Side-chain substitutions in a minibinder against a sponge OCEL domain-containing protein

The target, an OCEL domain-containing protein from Amphimedon queenslandica, had this sequence: MLVSIEPKQANPSSQYYIDGLDPDQQPYIPIEGNQESYEVYMQYKSYVEQRFKILYEMGQLEQKRIELESELHGEELKSTKSTTSFHRYNSILQKIVN

The starting design was a 68-residue minibinder: EEEADRRLEKVEERLRNADPNNPAERALLIVDARMVYAMYRFESIYRGRSPKEGSAIARLFARILELQ

Predicted complex (target, then binder):
């Protein structure tokens, strides 16, 4: 019988361990027979899962942004070529007017 | 405990300064604040924390509700 069990954070061998969290962010192991401690654990785990979901979605949006930015850069290069010709023409017109 | 207080203050400041036009950043900060709140509840159960710490936790909880 364990008489002096101290509160411990979950470790990788525990069924309460949450993958993806640093060791210092792991929840405490729920106290056997204490329903409140188990409810707090489940609540914490739910928040961690929400956090992972948000981070995943943010990563997907960032990847999409990179892809769109690359496409716009390609179109910008084509436009710059045409713009250079346009600027030369406008430069000549400015000279005539002034 | 001082570390926990620093985490609470940091989260509260981030929530106060969060960009309202970035909903993903706001959602992440709310979840981070809820995780800090839950950890304080856990420590309260294990260590019998005083009502004084409940005041700091009450401020964090009120801030979370305001941002939801």
């Amino acid at each position: 019988m364990l008489v002096s069990i101290e509160p411990k954070q979950a470790n990788p061998s525990s069924q309460y361990y949450i993958d993806g969290l640093d060791p210092d962010q792991q929840p405490y192991i729920p106290i056997e027979g204490n329903q409140e401690s188990y409810e707090v654990y489940m609540q914490y785990k739910s928040y961690v899962e929400q956090r992972f979901k948000i981070l995943y979605e943010m990563g997907q949006l960032e990847q999409k942004r990179i892809e769109l930015e690359s496409e716009l850069h390609g179109e910008e290069l084509k436009s710059t070529k045409s713009t250079t010709s346009f600027h030369r023409y406008n430069s000549i017109l400015q000279k005539i007017v002034n | 405990e001082e570390e926990a207080d620093r985490r609470l203050e940091k989260v509260e400041e981030r929530l106060r300064n969060a960009d309202p036009n970035n909903p993903a950043e706001r959602a992440l900060l709310i979840v981070d604040a809820r995780m800090v709140y839950a950890m304080y509840r856990f420590e309260s159960i294990y260590r019998g924390r005083s009502p004084k710490e409940g005041s700091a936790i009450a401020r964090l909880f009120a801030r979370i509700l305001e941002l939801q």

The site combined a helical surface of the target, running from Glu36 to Met58, with loop residues including Pro7, Tyr28, Ile29 and Ile31. The binder lay against it with its second helix, from Ala24 to Tyr46. All structures and binding effects described here are computed predictions, and none was measured. Each variant was made from the best design up to that point, called the baseline, and compared with it.

1. In the Val31Ala variant, predicted recognition of the target was about equal to that of the baseline. The binder's valine had rested against target Tyr47, Arg51 and Ile54, whereas alanine reached only Arg51. Binder Arg34 also gained a hydrogen bond to target Gln50. The valine's wider contacts seemed dispensable, or were compensated, and the baseline stayed.

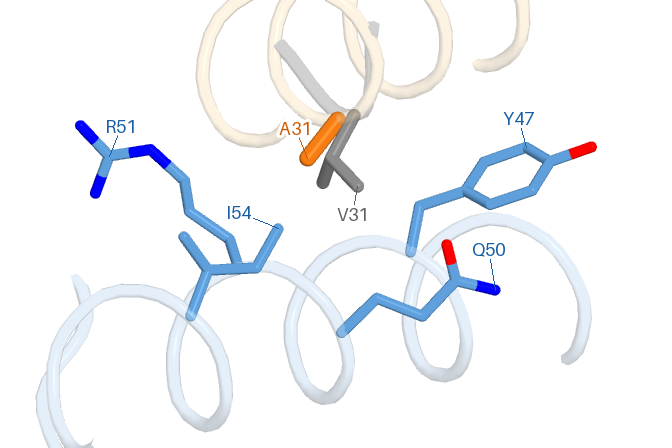
Val31Ala near target Tyr47, Gln50, Arg51 and Ile54, with the old side chain gray, the new one orange and target residues blue. Each close-up shows one of several predicted models, with close polar atoms joined by dashes; the text follows the consensus of the predictions, so the two can differ.

2. Met35Lys was annotated as affinity-reducing in the prediction. The binder's methionine had nestled among target Tyr44, Tyr47, Val48 and Arg51, and with lysine the binder could not be placed reliably. A positive charge would probably be costly among these largely nonpolar surfaces, especially beside an arginine.

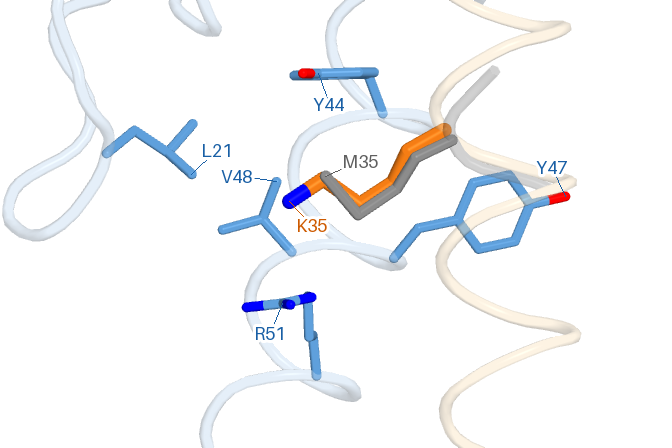
Met35Lys laid onto the earlier pose, with target Tyr44, Tyr47, Val48 and Arg51.

3. What Arg34Pro did, basically, was reduce predicted binding sharply. The binder's arginine had leaned on target Tyr47, and the proline variant gave no trustworthy binding arrangement. Proline lacks the backbone NH needed for helical hydrogen bonding, so it likely disturbed the helix that carried the interface.

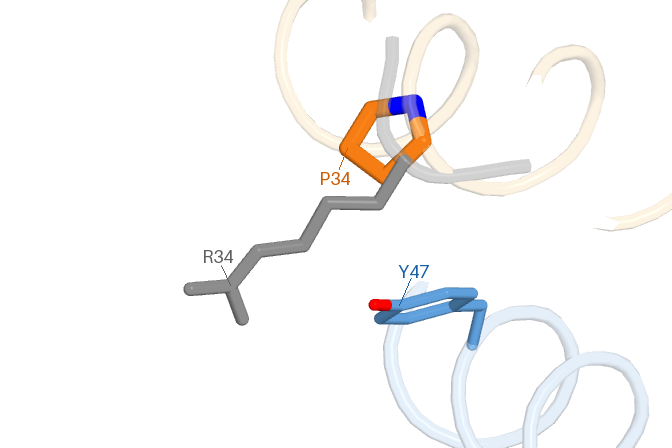
Arg34Pro beside target Tyr47.

4. In the Arg7Asp variant, modelled recognition was much the same as in the baseline. Arg7, on the binder's first helix, had only grazed target Asp24, and aspartate made no lasting contact. Although binder Arg41 gained a salt bridge to target Glu36, this peripheral charge reversal brought no net benefit and was not kept.

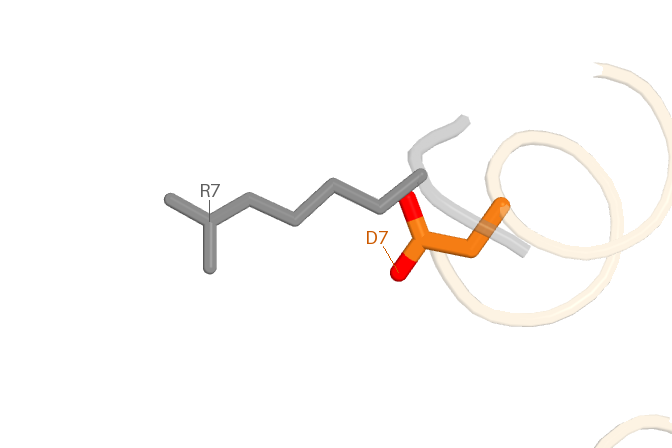
Arg7Asp, with the old binder laid onto the new pose and no target residue near enough to draw.

5. The computed annotation for Tyr46Gln was strongly affinity-enhancing. The binder's tyrosine had touched target Pro7, Tyr28 and Ile31 and hydrogen-bonded to the backbone of Ile29. Glutamine retained just the Pro7 and Ile31 contacts, so the contacts alone did not explain the gain. Perhaps a slimmer, flexible side chain fitted the loops more easily. This variant became the baseline.

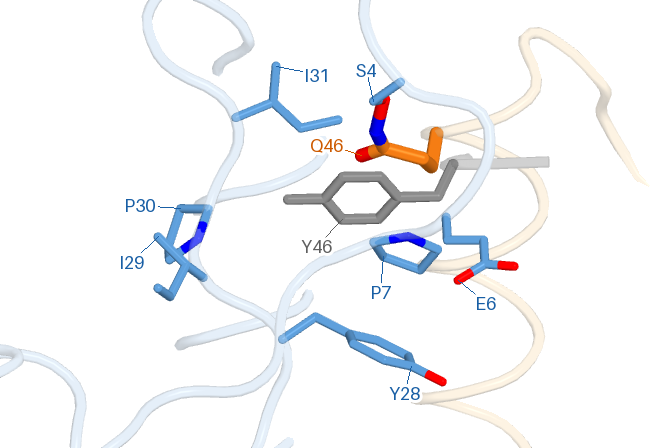
Tyr46Gln among target Pro7, Tyr28, Ile29 and Ile31.

6. Val31Thr essentially left predicted binding as it was. Threonine has nearly the shape of valine, with a hydroxyl replacing one methyl, and it preserved the binder's contacts with target Tyr47 and Arg51. Together with the alanine result, this suggested a position tolerant of small side chains. Valine was retained.

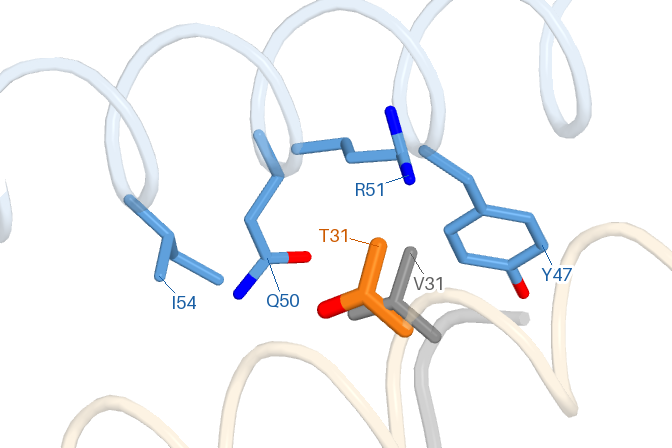
Val31Thr near target Tyr47, Gln50, Arg51 and Ile54.

7. In the Glu43Val variant, predicted recognition was far poorer than in the baseline. The binder's glutamate had both lain against target Tyr28 and hydrogen-bonded to it, while valine kept only the packing. Elsewhere, binder Arg7 gained contacts with target Gln25 and Tyr44, but binder Glu3 approached the like-charged target Asp24. A short, nonpolar side chain with a modest taste for helices appeared ill suited here.

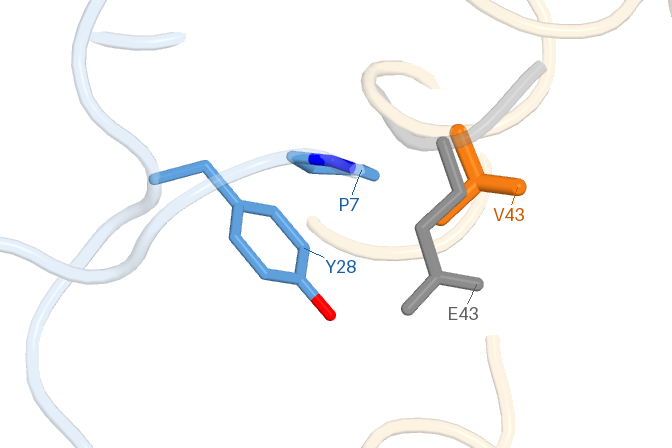
Glu43Val with target Pro7 and Tyr28.

8. Gln46Arg was annotated as strongly affinity-reducing in the model. Glutamine had contacted target Pro7 and Ile31, whereas arginine held on to Pro7 alone, and a new contact between binder Ala27 and target Ile54 did not compensate. Since tyrosine had also fared much worse than glutamine, the loops plausibly preferred a moderately sized, neutral side chain.

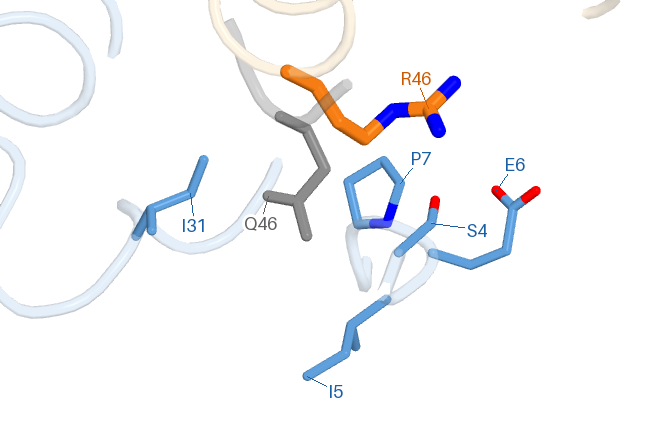
Gln46Arg near target Glu6, Pro7 and Ile31.

9. What Val11Ile did to computed binding was next to nothing. Neither side chain at this position in the binder's first helix made sustained contact with the target. A conservative change away from the interface had little to act on, and the baseline stood.

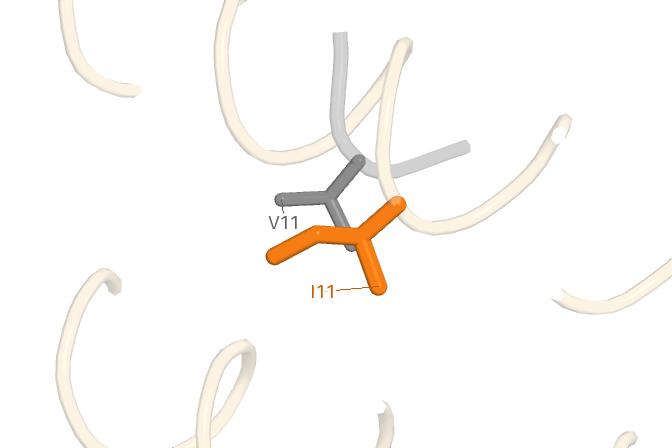
Val11Ile, with no target residue close enough to be drawn.

10. In the Ile45Asn variant, modelled recognition fell far below that of the baseline. The binder's isoleucine had packed against target Glu36 and Ser37. With asparagine the binder adopted a different pose, in which the new residue touched target Tyr47 and Arg51 and hydrogen-bonded to Arg51 and the Tyr47 backbone. The isoleucine probably helped hold the original placement, and the new hydrogen bonds did not make up for its loss.

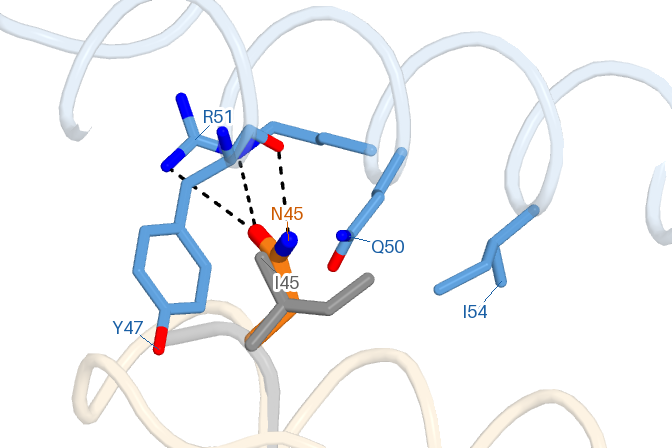
Ile45Asn near target Tyr47 and Arg51, with the old binder laid onto the new pose.

11. The predicted annotation for Glu43Gln was affinity-reducing. Glutamine kept the hydrogen bond to target Tyr28 but lost the packing against it, while binder Ala27 picked up target Ile54. The hydrogen bond alone was evidently not enough. Because the two side chains are almost the same size, removing the charge may have mattered.

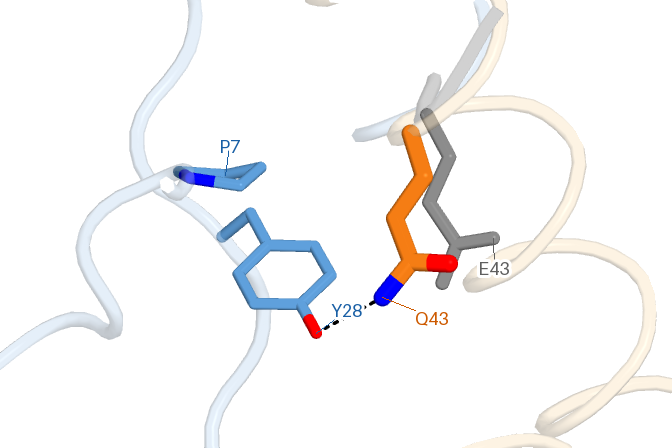
Glu43Gln with target Pro7 and Tyr28.

12. Arg41Tyr, put simply, cut predicted binding severely. The binder's arginine had lain over target Val40 and hydrogen-bonded to target Gln43. Tyrosine still touched Val40, but it packed against and hydrogen-bonded to target Glu36 instead of reaching Gln43. The exchange suggested that arginine's reach, or its positive charge near Glu36, was worth more than an aromatic ring.

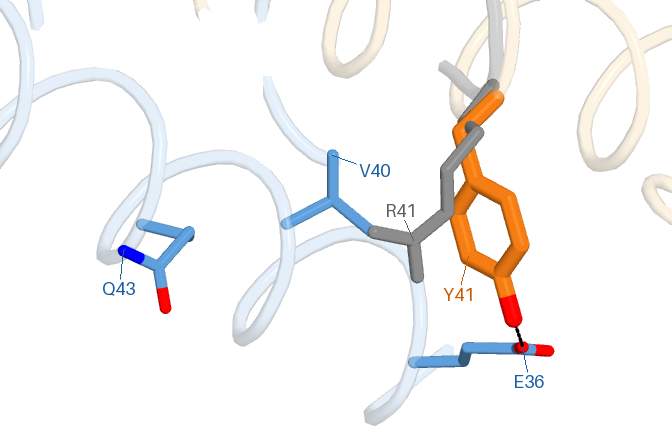
Arg41Tyr with target Glu36, Val40 and Gln43.

13. In the Ala38Met variant, recognition was predicted to be poorer than in the baseline. The binder's alanine had sat against target Tyr44, and methionine extended to target Val40, Gln43 and Tyr47 as well. However, binder Arg41 lost its hydrogen bond to Gln43. The larger side chain probably crowded a close approach between the helices, despite touching more of the target.

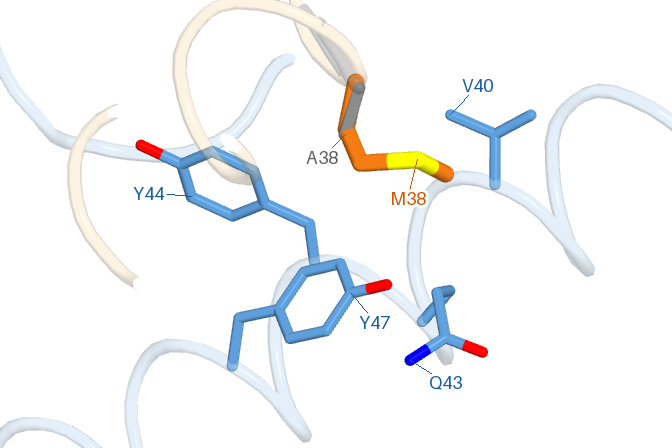
Ala38Met against target Val40, Gln43, Tyr44 and Tyr47.

14. Glu43Lys was annotated as affinity-neutral in the prediction. Lysine gave up both interactions with target Tyr28 and lay against target Pro7. Target Tyr44 lost contact with binder Met39 but gained a hydrogen bond from binder Arg7, and binder Glu2 and Glu3 neared the like-charged target Glu6 and Asp24. Thus neither negative charge nor the Tyr28 bond seemed essential, and a long side chain of either charge might serve. Glutamate stayed.

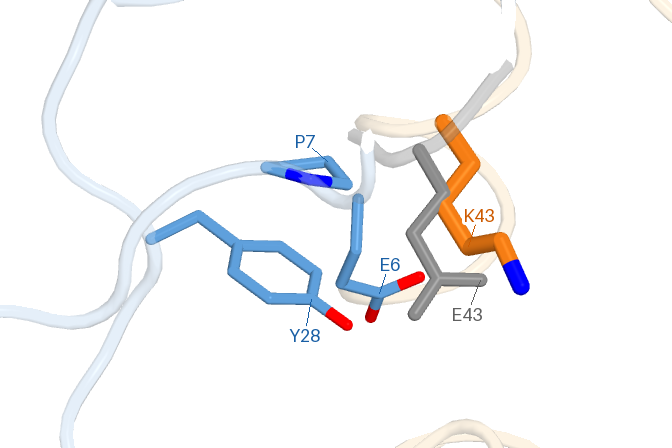
Glu43Lys with target Glu6, Pro7 and Tyr28.

15. What Phe42Ala did, basically, was boost predicted binding. The binder's phenylalanine had contacted target Tyr28, Pro30, Ser37 and Val40, whereas alanine only brushed Tyr28 and Val40. Binder Glu43 lost its hydrogen bond to Tyr28, but binder Arg47 gained a salt bridge to target Glu6 and packing against Pro7. Removing the ring may have let this end of the helix settle against the loops. The substitution joined Tyr46Gln in the new baseline.

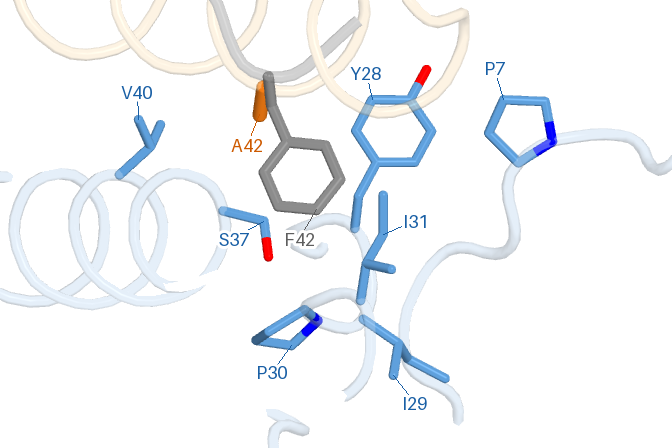
Phe42Ala among target Tyr28, Pro30, Ser37 and Val40.

16. In the Arg34Glu variant, computed recognition roughly matched that of the baseline. Glutamate leaned on target Tyr47 just as arginine had, so the sign of the charge seemed unimportant. This supported the idea that proline had harmed the binder's helix at this position. Arginine was kept.

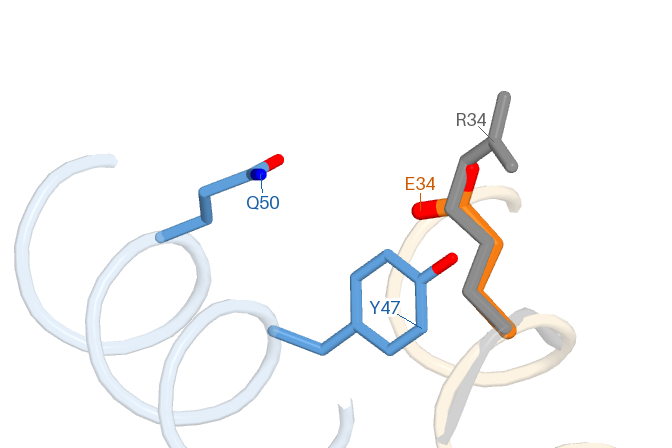
Arg34Glu near target Tyr47 and Gln50.

17. The modelled annotation for Glu43Tyr was strongly affinity-reducing. Tyrosine maintained glutamate's contact with target Tyr28, added Pro7 and hydrogen-bonded to target Glu6, and binder Arg7 formed a salt bridge with target Asp24. Binder Gln46, however, lost the contact it made with Tyr28 in this baseline. The ring may have crowded the loops, though the contacts hardly explained so large a drop. Like valine and glutamine, tyrosine also left the position uncharged.

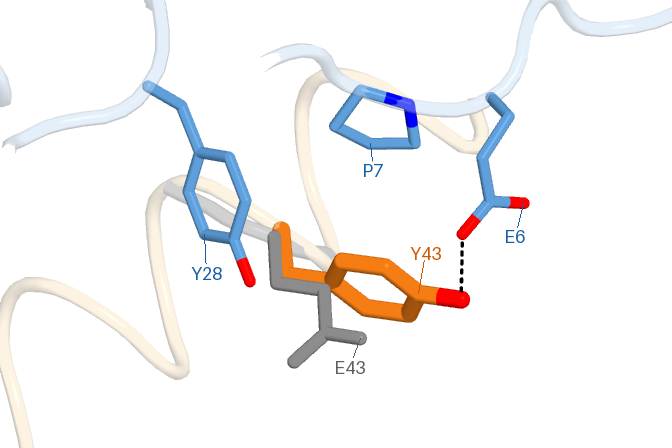
Glu43Tyr with target Glu6, Pro7 and Tyr28.

18. Ala24Glu left predicted binding basically unchanged. The binder's alanine had touched target Met58, and glutamate kept that contact while reaching target Leu61 too. This end of the interface apparently had room for a longer, charged side chain without rewarding it, and the substitution was not adopted.

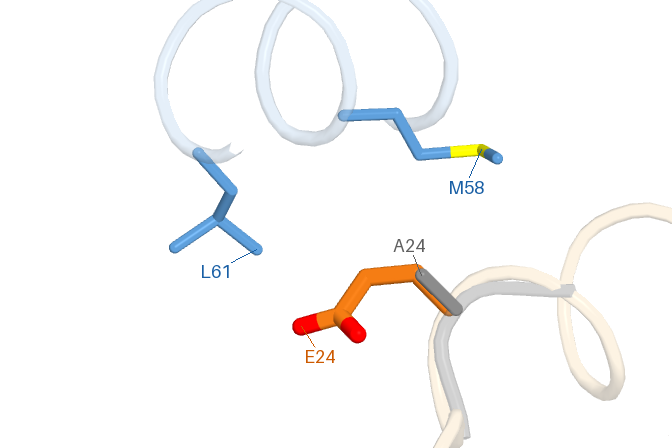
Ala24Glu beside target Met58 and Leu61.

The best design overall was Phe42Ala+Tyr46Gln, predicted with a confident interface to bind far better than the start: EEEADRRLEKVEERLRNADPNNPAERALLIVDARMVYAMYRAESIQRGRSPKEGSAIARLFARILELQ

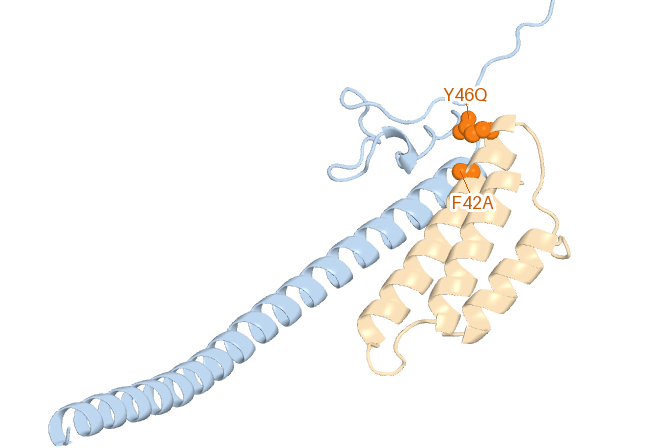
The final complex, with the target pale blue, the binder pale orange and the side chains that differ from the start as orange spheres.

Against the target's helical surface, the predictions favored an unbroken binder helix with nonpolar Met35 among target Tyr44, Tyr47, Val48 and Arg51, and a small Ala38 facing the tyrosines. They also favored binder Arg41 reaching target Gln43, and hydrophobic Ile45 against target Glu36, Ser37 and Val40. Binder Leu28 and Met39 added packing and Asp32 formed a salt bridge with target Arg51, although these were never varied. Binder positions 24, 31 and 34 allowed some latitude.

Beside the target's loops, the predictions favored less bulk: alanine at binder position 42, neutral glutamine at 46, and a long charged residue, glutamate or lysine, at 43. In the final model, binder Gln46 touched target Pro7, Tyr28 and Ile31 and hydrogen-bonded to the Ile29 backbone, while binder Arg47 paired with target Glu6. The predictions disfavored proline at 34, lysine at 35, methionine at 38, asparagine at 45, arginine at 46, the uncharged replacements tried at 43, and the aromatic rings tried at 41, 42, 43 and 46.